# Mutating a minibinder against biotin carboxyl carrier protein

The landmark of this site is the lysine that carries biotin in the target, the biotin carboxyl carrier protein of acetyl-CoA carboxylase from Alphaproteobacteria. Our 65-residue minibinder lays its second helix near that lysine and pairs its first strand with a target strand. All structures and binding effects here, however plausible, are computed rather than measured.

Target: MSNPIDTKVISKLAEILDKTNLTELEYEDESCRISLSRNCGASVVPSFVQASAPVVQPAVVETKEEQDKDDNQMQNYENDPNAVKSPMVGVVYLSSDPTADTYVHVGDMVEAGTTVCLIEAMKTFNPVKAHKGGRVTKVLVEAGDPVEYGAPLIVIE

Starting binder: SAEFRARYRPVRLRARLELGGRSAVLARTFYAPRGDSPDDRAMYFRMMEMTGRYIARRLRRRLAQ

The predicted pose of the binder on its target:
Amino acid sequence: MSNPIDTKVISKLAEILDKTNLTELEYEDESCRISLSRNCGASVVPSFVQASAPVVQPAVVETKEEQDKDDNQMQNYENDPNAVKSPMVGVVYLSSDPTADTYVHVGDMVEAGTTVCLIEAMKTFNPVKAHKGGRVTKVLVEAGDPVEYGAPLIVIE
Amino acid sequence: SAEFRARYRPVRLRARLELGGRSAVLARTFYAPRGDSPDDRAMYFRMMEMTGRYIARRLRRRLAQ
């Protein structure tokens, strides 16, 4: 129980909600659950209640919850020996510069050791190298995507 | 791996977007360092923001169809 309410987390979530214009944003980790909503005007109130609390709904709106397909895509390739894996947690960059061409495209031939993307972590850009030579058959991530250690990035066959 | 889980913790973000009477929900898990160093906290907040922006981009694309 070393995780009291962290106001910086609440502030960051509120900032994200505001910048993205999302209607609701819910955060959950193993120690807490925070829920923010924009629809009540300035009434953004985090909730730590572990409950099946009713979802506030407009009467005429049908809502369908959907899991992130890209997350499932990465899991499909997690054990694929052809997939280049992220060596760390960070943010993916497919080029050295926002205006530059990407390091690789689908259909490109690469050699082992060719830089295929960068992972930004702790303000350091870490090049990710192809583990083998071959043709790039899939690029599984987009620039700006968050990735975990071992996340599949690019498939080389 | 057990080594990965020892160093990183899962964090789940779930968001809803309502546009023009239509609504969609999307959730994504990101993994943050378990440490509390300033570098670890900086990574945690950066991943949170990037994940939130990713979710928003995907939801807008879905509702624009």

Each step mutates the best design so far, and only improvements carry forward.

## Step 1: A to E at position 24

Binder A24, on the second strand, has no lasting target contact. Relative to the starting design, glutamate does not alter the predicted association. It finds no steady partner either, and alanine stays.

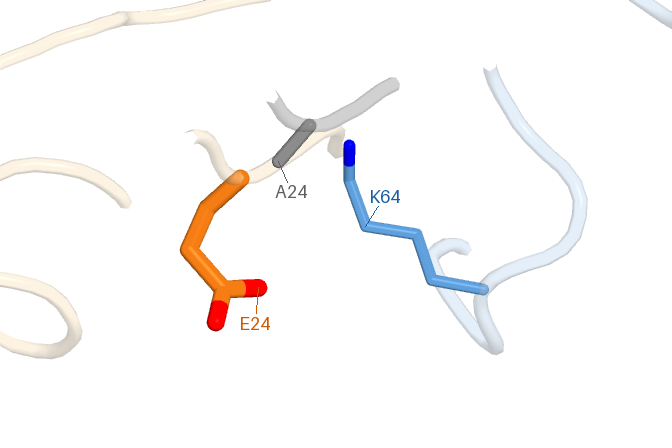
A to E at position 24, with the old side chain gray, the new one orange and target K64 blue. Throughout, dashed lines are the polar contacts of just the one model drawn; some don't hold up in repeat predictions, and the text doesn't count them.

## Step 2: Y to A at position 54

Binder Y54, on the second helix, rests against target D145. Per the model, alanine probably leaves recognition of the target intact. That contact disappears while binder R46 gains one with target P98, so the ring seems dispensable in this design. Tyrosine stays.

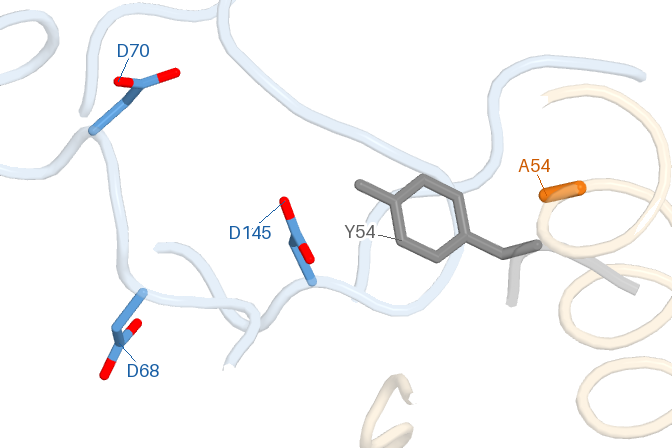
Y to A at position 54, with target D68, D70 and D145.

## Step 3: T to S at position 51

Binder T51, on the same helix, grazes target P146. Serine leaves the predicted hold as it was. It only brushes target A143, suggesting that threonine's methyl group contributes little.

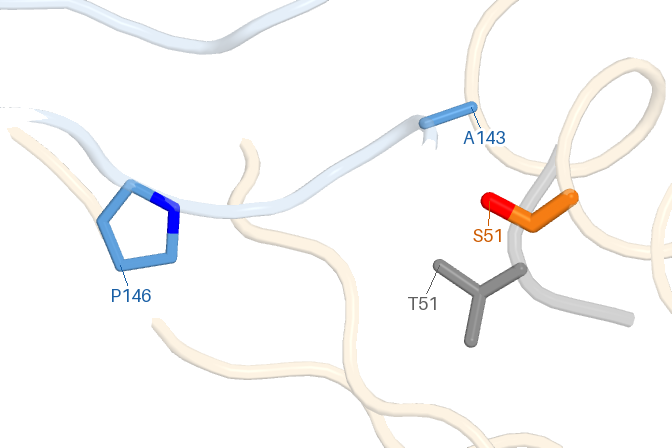
T to S at position 51, with target A143 and P146.

## Step 4: E to R at position 49

The binder's helical E49 lies against target K12 and I16, forming a salt bridge with the lysine. With arginine, the binder is expected to hold just as firmly. R49 merely skims I16, so the salt bridge appears inessential.

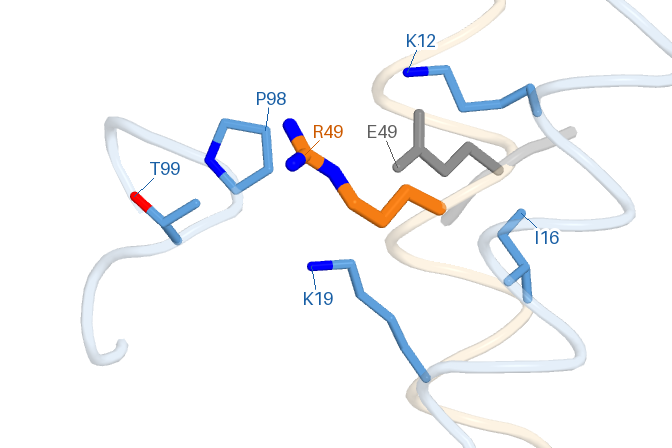
E to R at position 49, with target K12, I16 and K19.

## Step 5: Y to W at position 44

Binder Y44 reaches from the helix to target V9 and Y27, hydrogen bonding to the latter. Relative to the best design so far, tryptophan does not change the computed association. It preserves those contacts, while binder E49 comes near the like-charged target E15. Either aromatic ring seems to fit, and tyrosine stays.

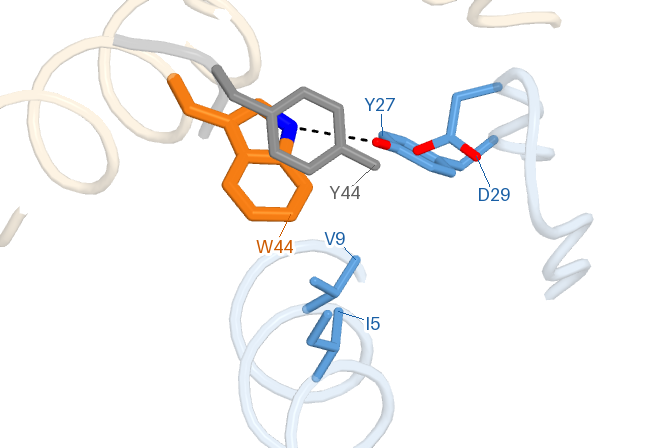
Y to W at position 44, with target V9 and Y27.

## Step 6: M to F at position 43

Binder M43, also on the second helix, touches target V89. Per the model, phenylalanine probably enhances recognition, and it carries forward.

The ring keeps V89 and adds target G90, A121 and M122, beside the landmark K123. Elsewhere, binder R46 gains a hydrogen bond to target Y93, and binder Y54 meets target P146. A broad, rigid, nonpolar ring plausibly fills this patch better than flexible methionine and helps seat the helix.

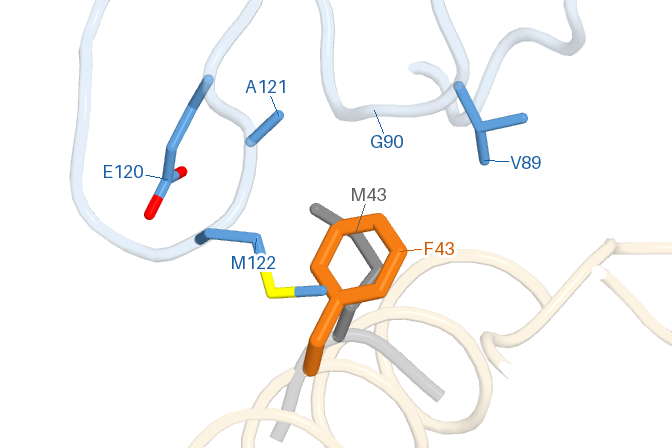
M to F at position 43, with target V89, G90, A121 and M122.

## Step 7: R to K at position 58

Binder R58, late in the helix, leans on target D70 and forms a salt bridge with it. Lysine leaves the modelled hold unchanged. It has no persistent contact, suggesting that the bridge adds little, and arginine stays.

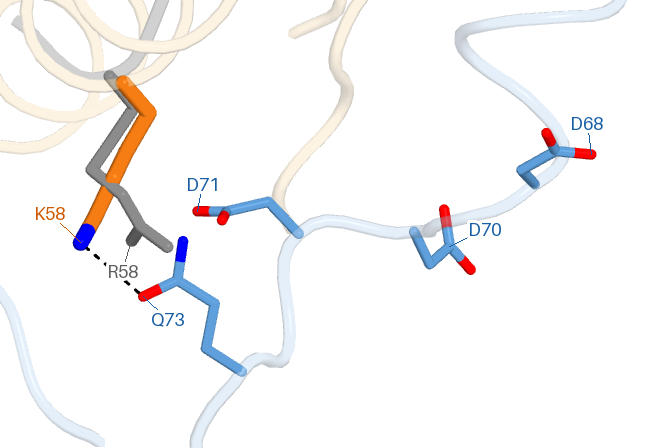
R to K at position 58, with target D68, D70 and D71.

## Step 8: L to Q at position 19

Binder L19, on the first strand, makes no stable target contact. With glutamine, the binder is predicted to hold more firmly, and this mutation joins F43 in the best design so far.

Q19 has no steady partner either, and binder R28 loses a hydrogen bond to the backbone of target P146. The contacts do not explain the gain.

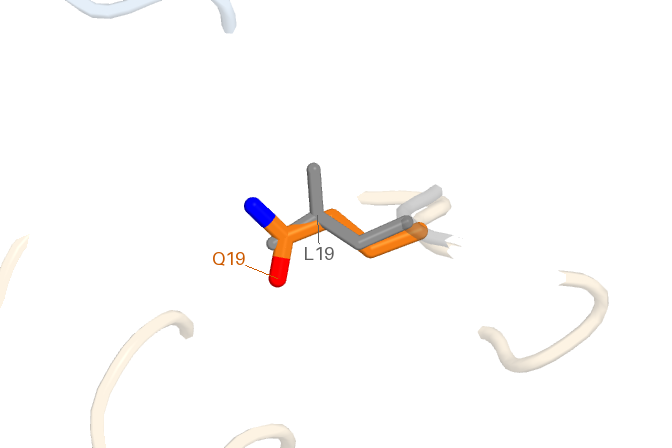
L to Q at position 19, with no target residue close enough to draw.

## Step 9: F to Q at position 45

Binder F45 lies across K8, V9 and K12 of a target helix. Relative to the best design so far, glutamine greatly weakens the predicted association.

Q45 only grazes K12, and binder E49 stops nestling against that lysine. Lysines have long hydrocarbon stems, which together with valine probably form a surface better suited to a ring than to a polar amide.

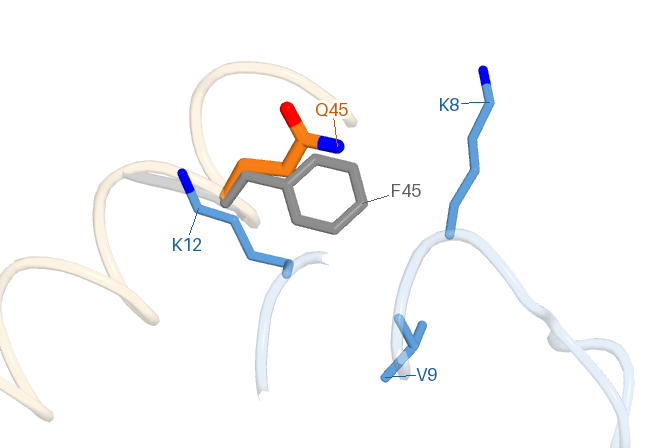
F to Q at position 45, with target K8, V9 and K12.

## Step 10: R to T at position 62

Near the helix's end, binder R62 lightly contacts target E66, Q67 and D68. Per the model, threonine probably impairs recognition. It has no lasting contact, and binder R58 no longer leans on target D70. A long, positive side chain may help keep this acidic stretch nearby.

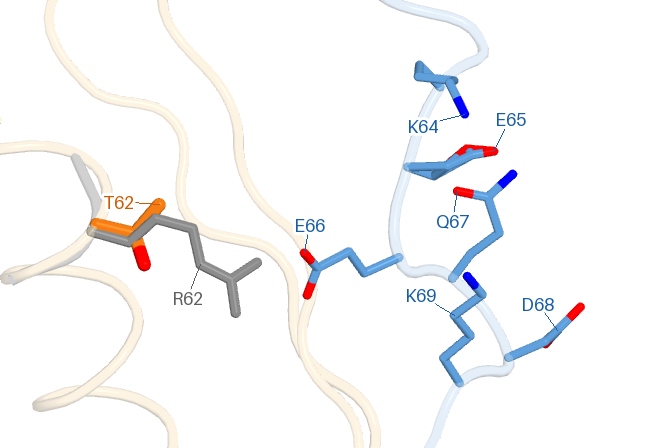
R to T at position 62, with target E66, Q67 and D68.

## Step 11: F to Y at position 43

Binder F43 sits among target V89, G90, A121 and M122. Tyrosine leaves the predicted hold far looser.

Its ring contacts target K123 instead. Binder Y8 picks up target M122, but binder R46 loses its bond to target Y93, and binder M47 loses target G90 and P146. A hydroxyl is costly to bury without a partner, and it likely pushes the ring out of the nonpolar patch, disturbing its neighbors.

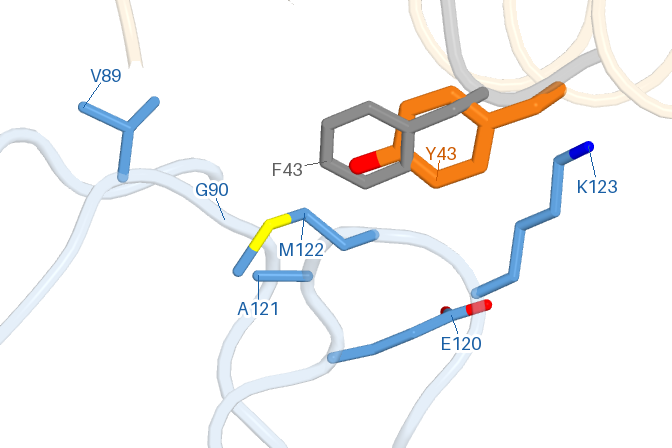
F to Y at position 43, with target V89, G90, A121, M122 and K123.

## Step 12: Y to N at position 54

Binder Y54 now covers target D145 and P146. With asparagine, the modelled binder holds much less firmly.

N54 just brushes target A143, binder F43 loses target G90, and binder R53 moves away from target K19. Recall that alanine is tolerated in step 2, so losing the ring cannot be the whole explanation. The ring may matter more in the design with F43 and Q19, or asparagine, a poor helix former, may itself be disruptive.

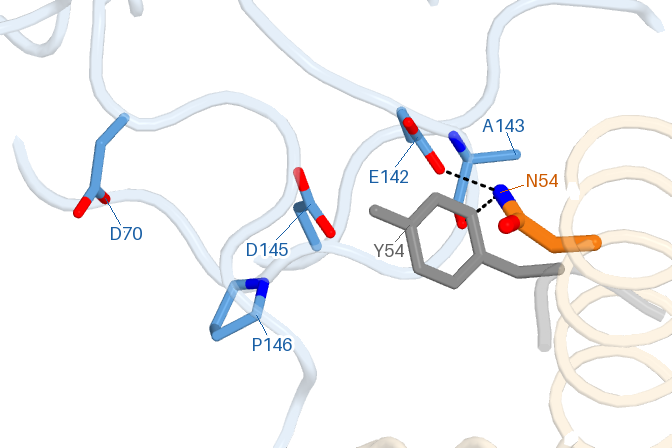
Y to N at position 54, with target A143, D145 and P146.

## Step 13: R to Q at position 46

The binder's helical R46 hydrogen bonds to target Y93 and forms a salt bridge with target E120. Relative to the best design so far, glutamine weakens the computed association. It offers only a hydrogen bond to E120. Engaging both partners probably takes arginine's reach and charge.

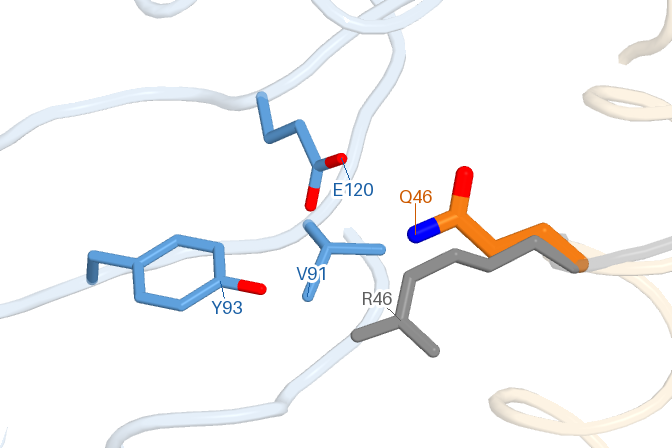
R to Q at position 46, with target V91, Y93 and E120.

## Step 14: R to M at position 12

On the first strand, binder R12 shares a backbone hydrogen bond with target E28. Per the model, methionine probably leaves recognition intact. It keeps the bond and rests against E28, while binder R28 regains its bond to target P146. The pairing seems indifferent to this swap, and arginine stays.

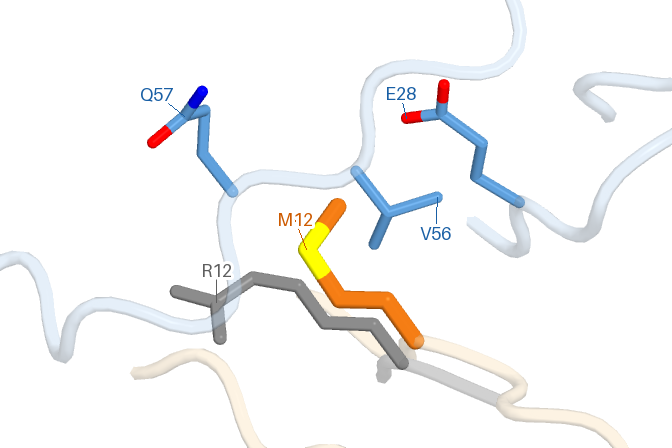
R to M at position 12, with target E28, V56 and Q57.

## Step 15: R to E at position 53

The binder's helical R53 sits close to another positive charge, target K19. Glutamate leaves the predicted hold much looser.

Yet E53 forms a salt bridge with K19, and binder R28 gains a hydrogen bond to the backbone of target P146. These contacts do not account for the loss: an attractive charge pair does not guarantee a better design.

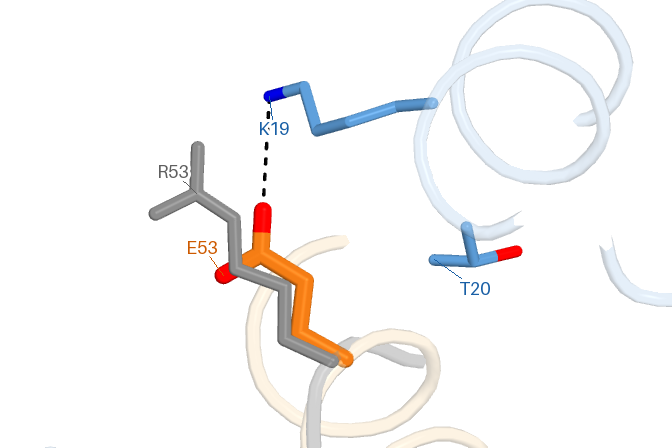
R to E at position 53, with target K19 and T20.

## Step 16: R to K at position 14

Binder R14, on the first strand, pairs with target E26 through the backbone. With lysine, the binder is expected to hold equally firmly. The hydrogen bond persists, presumably because it needs no side-chain atoms, and arginine stays.

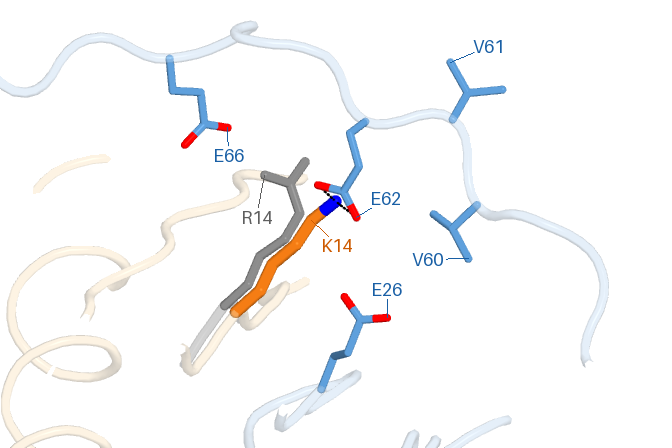
R to K at position 14, with target E26, E62 and E66.

## The resulting design

The overall best design combines M to F at position 43 with L to Q at position 19. It is predicted to bind far better than the start, and its interface is modelled with confidence.

Final binder: SAEFRARYRPVRLRARLEQGGRSAVLARTFYAPRGDSPDDRAFYFRMMEMTGRYIARRLRRRLAQ

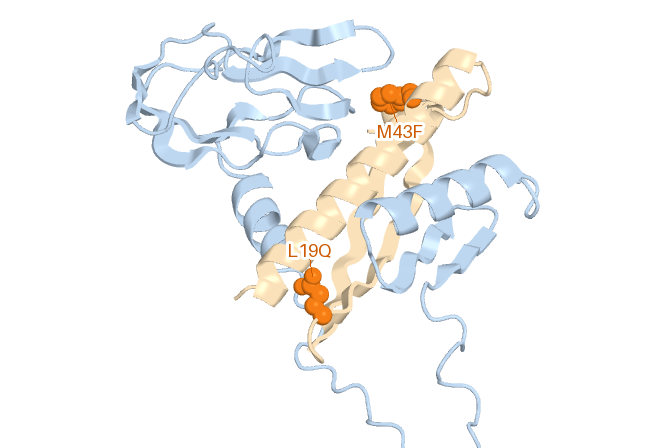
The whole final complex, with the target pale blue, the binder pale orange and the mutated side chains as orange spheres.

## What this target wants

The predictions favor nonpolar rings on the binder's second helix: F43 against target V89, G90, A121 and M122, and F45 against target K8, V9 and K12. In the improved design, they also favor tyrosine over asparagine at binder position 54, over target D145 and P146. Position 44 accepts tyrosine or tryptophan.

Arginine is preferred to the alternatives tried at binder position 46, facing target Y93 and E120, at position 62, near an acidic loop, and at position 53. That last preference, like the one for Q19, remains unexplained.

Along the binder's first strand, the models retain backbone pairing with target T23, E24, E26 and E28, while tolerating methionine at binder position 12 and lysine at 14. The salt bridges from binder positions 49 and 58 each appear optional.

Above all, the predictions argue against tyrosine at binder position 43, glutamine at 45, asparagine at 54 and glutamate at 53.